Student: The target is an unannotated protein from Actinomycetota: MRAVGIDLGSKRIGVSTSDASGTLASPHSVIQRGGARSADHDAIKLVVDEYEAEVVVVGLPVSMNGQMLQAAQLVLTEVDQISQVVGVPVVTFDERKSTVTADHLLMQNELNAHERRKIIDKVAAAVILQGWLDRRKEQMAQGQTQ

The starting minibinder is: SLEERMLRETISLLIIIAFNIFAAMGGNKEAEDELQEIANEDIKDSKIKINKLASLIIKYGGLTIDEILELASYRLDEDTFNLAKKTIKEGQ

Predicted complex (target, then binder):
């Protein structure tokens, strides 16, 4: 199963892809948000079409505090918009997160952070997609052991 | 023990992170070979293995400790993340 993984950031969208068997996630690219969501979603569609993806997996930031609930609502709204564009199912995957935000951790090394940021965003999308692939594989294995 | 389960979860995640960093950089056979060696090494002290993986990511990936911890925060719960953070910062 070919899948595309998406990390919806406020300034950047991380993109990852899976192999054809749906076993291994790989980092793919970063989409810089240009202000218009339609352009961002068209860029996602290009990756989906090029890779012949069968599903898009979007990370959903879930927590017990109200700020994370607001962030999750924003993601769900954009997932609906992406669903209208990409022509394949779009699903969410609950991210296992500490209460420490990524932006807080990265404020210290700004001069070199720009180039590393592109790598980090792609890798984040791959970590999300890999989690989804692993959970799916476990669910299929549980069904087979009966 | 609970602490050992958290350290092992951190090891598994750091292996995934390292692999994806090296792939994102266009591949690096030396880094990938060293990752494979660390992953297969029978290291009984999980904190030593965590710090070998963190050092590998710094050496070949060029990431800071805080950037490694950001990536880990996507999959680790708070207690496991705090243990990973302490383990890496004390060993680096």
């Amino acid at each position: 199963m070919r899948a595309v993984g998406i990390d919806l950031g406020s300034k950047r969208i991380g993109v990852s892809t899976s192999d054809a068997s749906g076993t291994l996630a790989s980092p793919h690219s970063v989409i810089q948000r240009g202000g218009a969501r339609s352009a961002d979603h068209d860029a996602i569609k290009l990756v989906v079409d090029e890779y012949e993806a069968e599903v898009v997996v979007v990370g959903l930031p879930v927590s017990m505090n109200g700020q994370m609930l607001q962030a999750a609502q924003l993601v769900l709204t954009e997932v609906d918009q992406i669903s209208q564009v990409v022509g394949v199912p779009v699903v969410t995957f609950d991210e296992r997160k500490s209460t420490v935000t990524a932006d807080h951790l990265l404020m210290q090394n700004e001069l070199n952070a720009h180039e590393r940021r592109k790598i980090i965003d792609k890798v984040a999308a791959a970590v999300i997609l890999q989690g989804w692939l692993d959970r799916r594989k476990e669910q299929m294995a549980q069904g087979q052991t009966q | 023990s609970l602490e050992e389960r958290m350290l092992r979860e951190t090891i598994s995640l750091l292996i995934i992170i390292a692999f994806n960093i090296f792939a994102a950089m266009g591949g690096n056979k030396e880094a990938e070979d060293e990752l494979q060696e660390i992953a297969n090494e029978d290291i009984k002290d999980s904190k030593i293995k965590i710090n070998k993986l963190a050092s590998l990511i710094i050496k070949y990936g060029g990431l800071t400790i805080d950037e490694i911890l950001e990536l880990a925060s996507y999959r680790l719960d708070e207690d496991t993340f705090n243990l990973a953070k302490k383990t890496i910062k004390e060993g680096q």

Tutor: All structures and binding effects here are computed predictions, which only experiments could confirm.

Student: What does lysine in place of the binder's Tyr74 do? The tyrosine touches target Glu95, Lys97, Ala124 and Ile128, with a backbone hydrogen bond to Arg96.

Tutor: The design is expected to be a weaker binder than the start, which remains the incumbent, our best so far. No reliable pose emerges; lysine probably cannot replace the ring's packing.

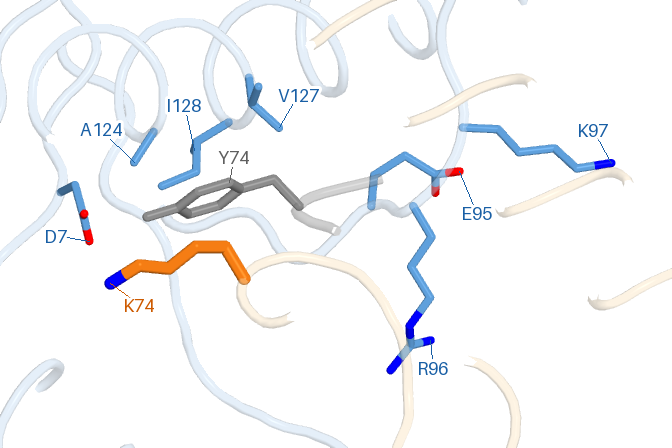
Lysine (orange) in place of Tyr74 (gray), with target residues including Glu95 and Ile128 in blue. Each close-up shows one of several predicted models, with close polar atoms joined by dashes; the discussion ignores those that don't recur across predictions.

Student: And valine in place of Ile21, which rests against target Val123 from helix 1?

Tutor: This is expected to be a stronger binder and becomes the incumbent. Valine keeps that contact, perhaps fitting better because it is smaller.

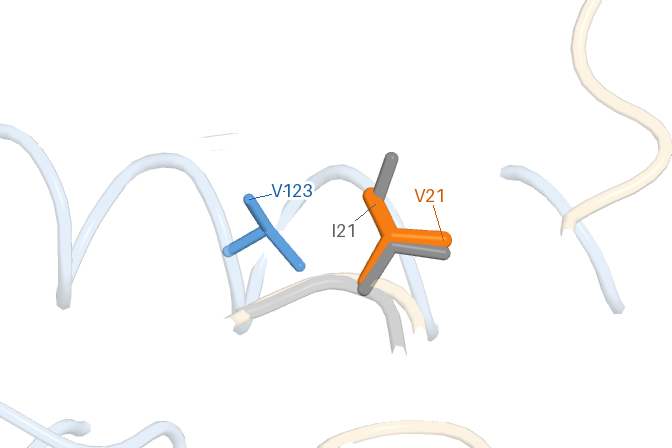
Valine in place of Ile21, beside target Val123.

Student: On helix 4, Glu67 touches target Ile120 and forms a salt bridge with Arg116. What about lysine in its place?

Tutor: Expect a far weaker binder. Its placement is uncertain, but reversing the charge plausibly turns attraction to Arg116 into repulsion.

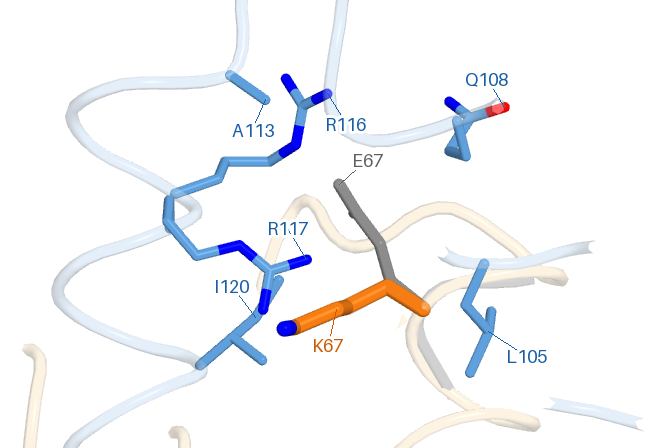
Lysine in place of Glu67, overlaid on the earlier pose near target Arg116 and Ile120.

Student: Histidine in place of Thr64, a loop residue grazing target Arg116?

Tutor: That design is expected to be a much weaker binder. Histidine meets target Arg116 and hydrogen-bonds to Glu110, gains that leave the decline unexplained.

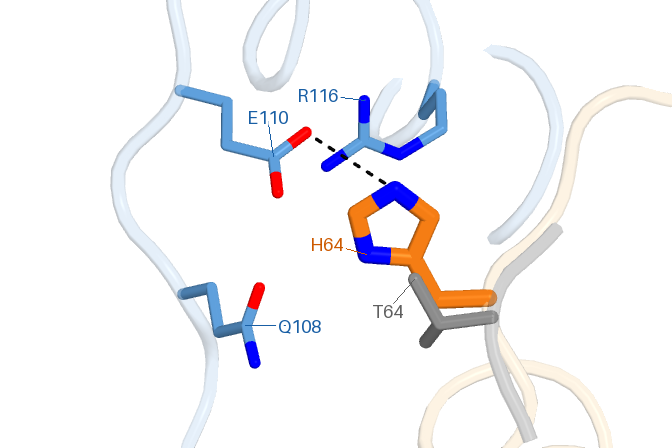
Histidine in place of Thr64, near target Glu110 and Arg116.

Student: How about glutamine in place of Ala23, which lies against target Pro27?

Tutor: A stronger binder is expected, making this the incumbent. Glutamine retains the proline contact. Elsewhere, binder Arg75 is no longer near target Arg135, which might ease repulsion, though the link is unclear.

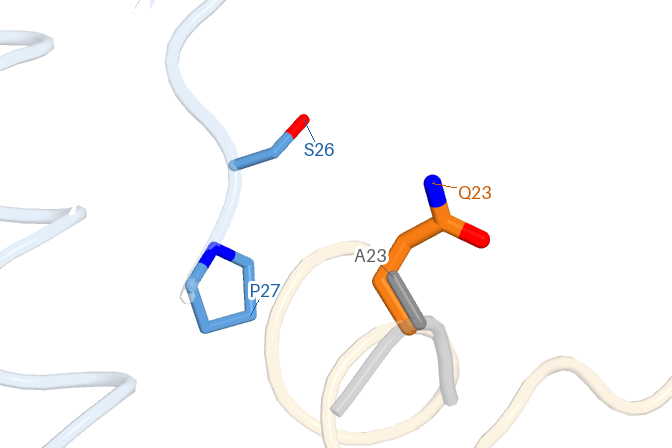
Glutamine in place of Ala23, with target Ser26 and Pro27.

Student: Suppose we combine leucine in place of Gln23, leucine in place of Met25 and aspartate in place of Tyr74? The first touches target Pro27, the second brushes Ile119, and the tyrosine now hydrogen-bonds to target Asp7 amid Glu95, Ala124 and Ile128.

Tutor: Together they are expected to make a far weaker binder, with no dependable pose. Trading a ring for negative charge near acidic residues looks costly, but the mutations cannot be judged separately.

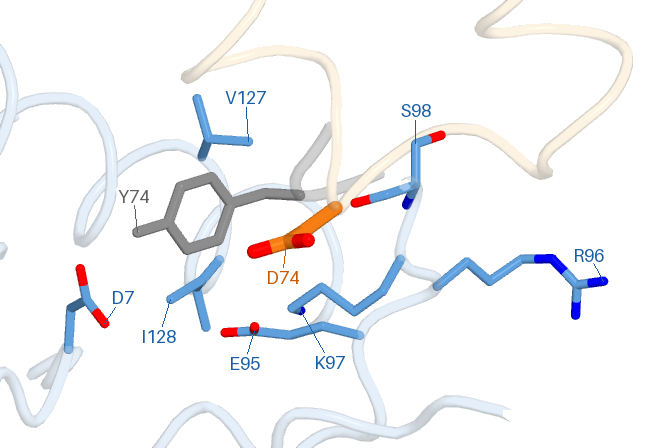
Aspartate in place of Tyr74, overlaid on the earlier pose near target Asp7 and Glu95.

Student: Alanine in place of Lys85, on helix 5 without a lasting target contact?

Tutor: Expected binding is about the same, so the incumbent stays. Alanine finds no partner either. Binder Arg75 nears target Arg135 again, suggesting that repulsion matters little.

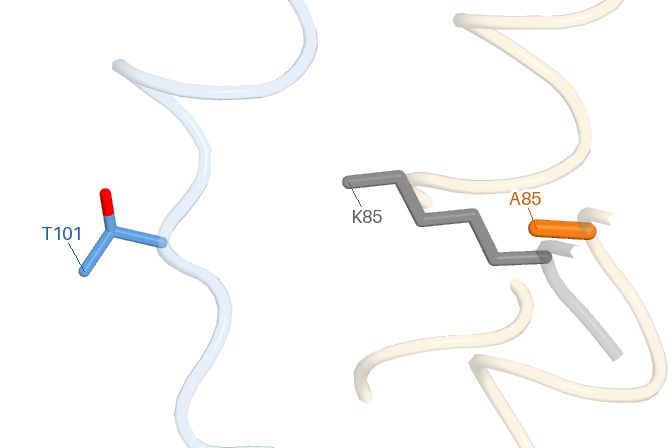
Alanine in place of Lys85, with target Thr101.

Student: What of isoleucine in place of Phe19, valine in place of Asn20 and phenylalanine in place of Val21? On the target, the first meets Leu24, the second Pro27, Val123 and Ala126, and the third Val123.

Tutor: The combination is expected to be a much weaker binder. It cannot be placed confidently; helix 1 may no longer fit, though no single mutation can be blamed.

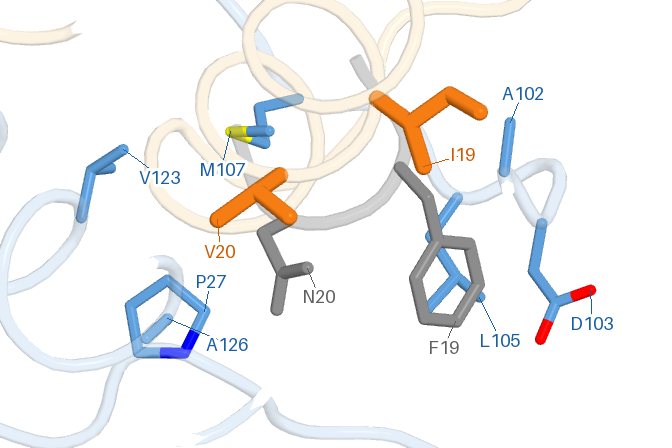
Valine in place of Asn20 and isoleucine in place of Phe19, with target Pro27, Val123 and Ala126.

Student: Asparagine in place of Glu78, which skims target Ser98 and Thr99 from helix 5?

Tutor: It is expected to give a weaker binder. Asparagine only brushes target Lys97 and Ser98, so the contacts offer little explanation.

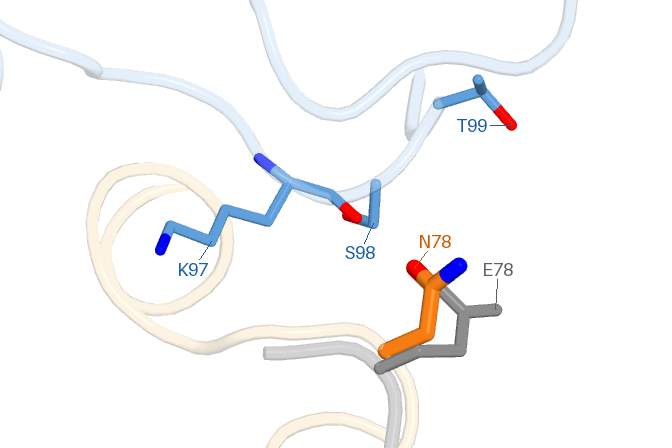
Asparagine in place of Glu78, near target Lys97, Ser98 and Thr99.

Student: Consider arginine in place of Phe19, aspartate in place of Glu67 and lysine in place of Glu78. That involves the contacts with target Leu24, with Arg116 and Ile120, and faintly with Ser98 and Thr99.

Tutor: This is expected to be a comparable binder, and the incumbent stands. Arginine keeps target Leu24 and hydrogen-bonds to Gln130 and the Ala25 backbone. Aspartate preserves the salt bridge and Ile120 contact, while lysine has no steady partner. Gains and losses may cancel.

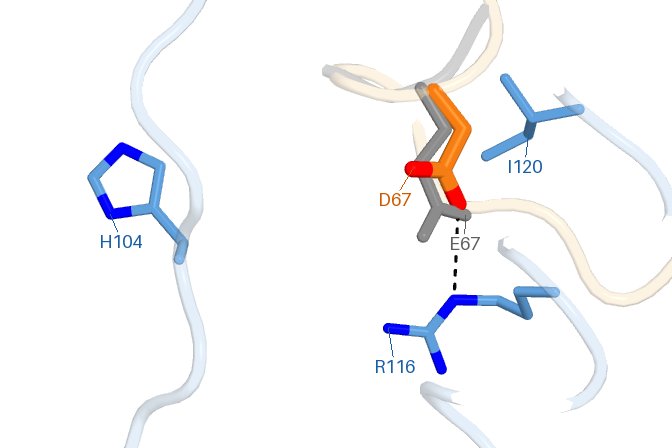
Aspartate in place of Glu67, with target Arg116 and Ile120.

Student: And tyrosine in place of Asn20, which sits among target Pro27, Val123 and Ala126?

Tutor: A far weaker binder is expected, without a trustworthy pose. The ring is probably too large for that space.

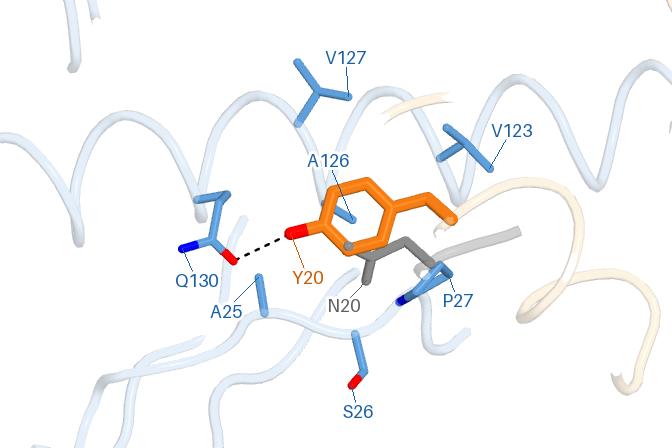
Tyrosine in place of Asn20, with target Pro27, Val123 and Ala126.

Student: Histidine in place of Leu13, on helix 1 just within reach of target Val127?

Tutor: The expectation is a weaker binder. Even that light contact disappears, and a more polar side chain might also disturb the binder's own packing.

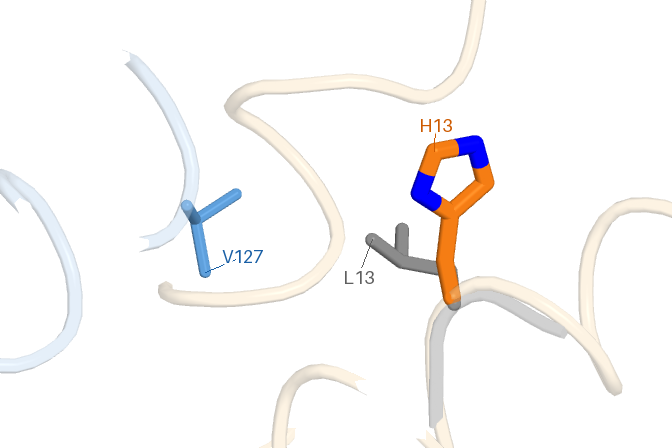
Histidine in place of Leu13, with target Val127.

Student: What happens with leucine in place of Ala24, another neighbor of target Pro27?

Tutor: It is expected to be a much weaker binder. Leucine keeps Pro27 and reaches target Ile119 and Lys122. Binder Gln23 exchanges target Pro27 for a hydrogen bond to Ser26, and binder Leu63 loses target Ile120, so the bulk may shift the fit.

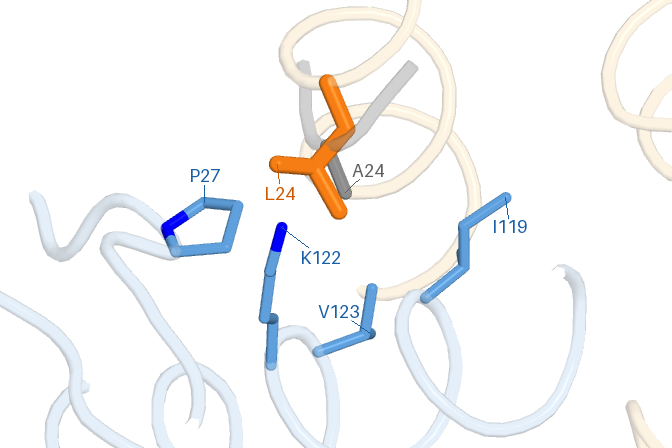
Leucine in place of Ala24, near target Pro27, Ile119 and Lys122.

Student: Tyrosine in place of Glu67, the partner of target Arg116 and Ile120?

Tutor: Here a far weaker binder is expected, and the pose is unresolved. Tyrosine, like lysine, cannot form the salt bridge that aspartate preserves, which suggests negative charge matters.

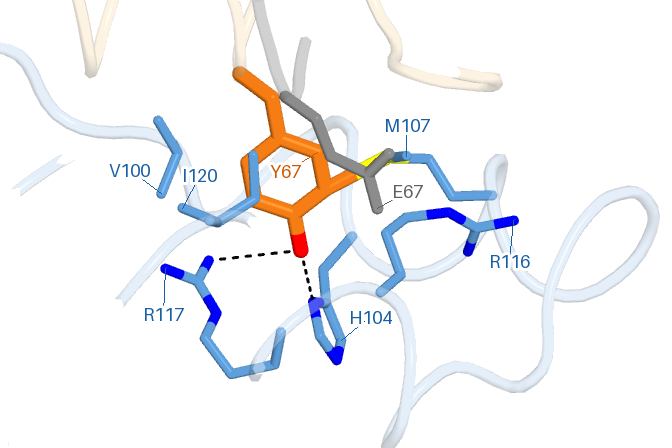
Tyrosine in place of Glu67, with target Arg116 and Ile120.

Student: Ser73, on helix 4, lightly touches target Arg96, Lys97, Ser98 and Val100. How does isoleucine fare in its place?

Tutor: The design is expected to be a weaker binder. Isoleucine settles against target Ser98 and Val100; its branching may hinder the backbones' close approach.

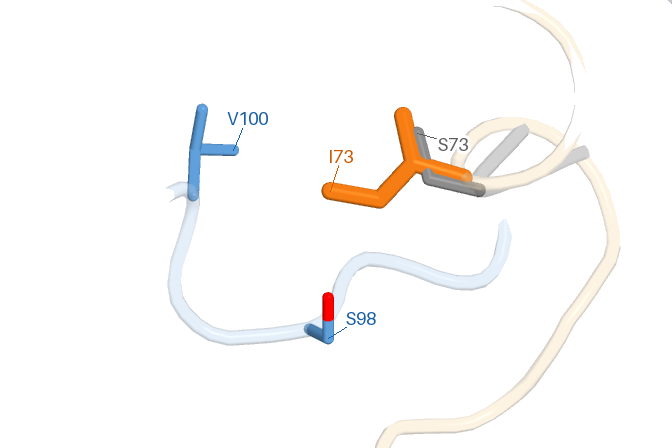
Isoleucine in place of Ser73, beside target Ser98 and Val100.

Student: Phenylalanine in place of Asp66, which grazes target Asp103 from the same helix?

Tutor: Expect a similar binder, leaving the incumbent unchanged. The ring lies against target His104, apparently adding little.

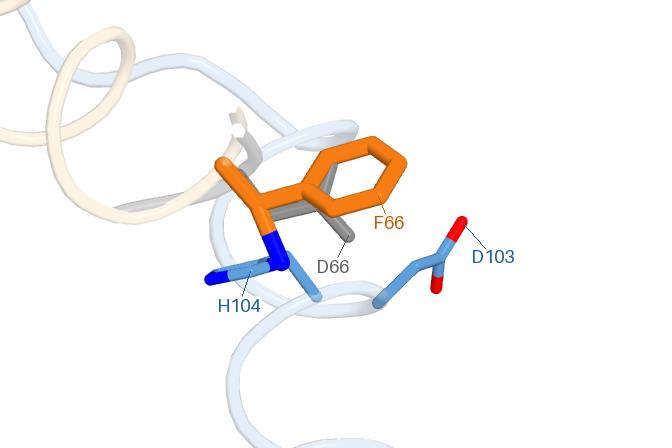
Phenylalanine in place of Asp66, near target Asp103 and His104.

Student: What about tyrosine in place of Arg75, which leans on target Phe93 and Val127?

Tutor: That is expected to make a much weaker binder. Tyrosine touches target Val127, Gln130 and Gly131 and hydrogen-bonds to Asp134, while binder Met25 gains target Ile119. However, the Phe93 contact goes, binder Phe19 loses target Leu24, and Tyr74 loses its bond to target Asp7. Those losses may outweigh the gains.

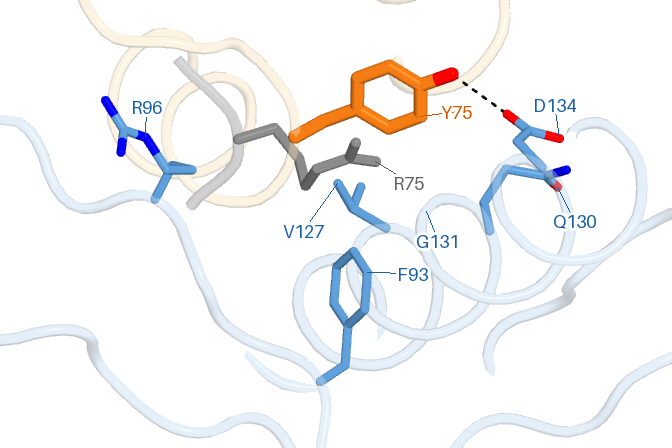
Tyrosine in place of Arg75, with target Phe93, Val127 and Asp134.

Student: And arginine in place of Phe19, glutamate in place of Asp42 and phenylalanine in place of Glu70? Phe19 touches target Leu24, Asp42 occupies a loop without steady target contact, and Glu70 forms a salt bridge with target Arg117.

Tutor: This design is expected to be a far stronger binder and becomes the incumbent. Phe70 gives up the salt bridge to cover target Ala102, Leu105, Leu106 and Ile120. Arg19 retains target Leu24 and hydrogen-bonds to Gln130, while Glu42 stays unengaged. Binder Gln23 gains a hydrogen bond to target Ser26, and Leu63 loses target Ile120. Burying the hydrophobic patch is a plausible reason, but no design isolates any of these mutations.

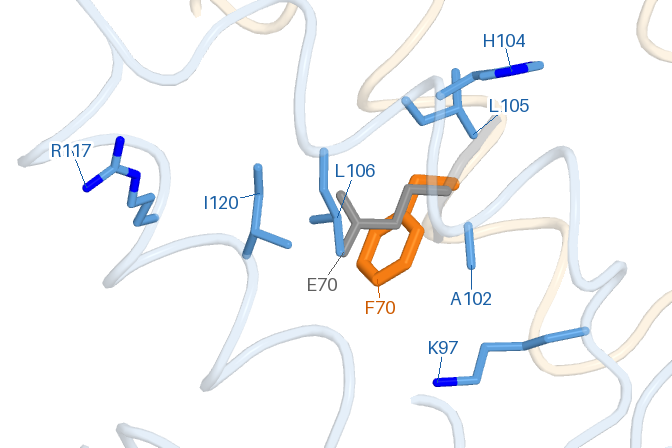
Phenylalanine in place of Glu70, with target Ala102, Leu105, Leu106 and Ile120.

Student: Which design is best overall?

Tutor: That one, expected to be a far stronger binder than the start. It carries Arg19, Val21, Gln23, Glu42 and Phe70: SLEERMLRETISLLIIIARNVFQAMGGNKEAEDELQEIANEEIKDSKIKINKLASLIIKYGGLTIDEILFLASYRLDEDTFNLAKKTIKEGQ

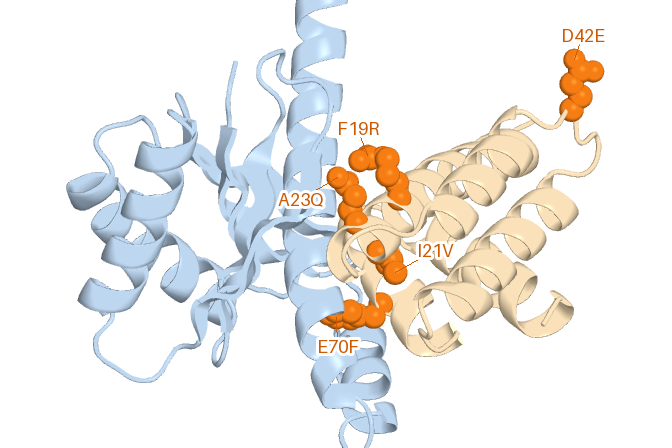
The final complex, target pale blue and binder pale orange, with side chains that differ from the start as orange spheres.

Student: So what does this target want from a binder?

Tutor: The predictions favor an interface carried by helices 1 and 4. On helix 4, they favor an acid at 67 for target Arg116, tyrosine at 74 by target Asp7 and Ile128, and arginine at 75 against target Phe93 and Val127. In the best design, Phe70 and the unvaried Leu71 cover hydrophobic target surface.

On helix 1, they favor compact residues facing target Pro27 and Val123: asparagine at 20, valine at 21 and alanine at 24. Longer polar side chains at 19 and 23 can reach target Gln130 and Ser26.

They disfavor bulk at 20, 24 and 73, histidine at 13 or 64, and losing the charge at 67 or the ring at 74. Extra contacts alone do not ensure stronger predicted binding, especially when established ones are lost.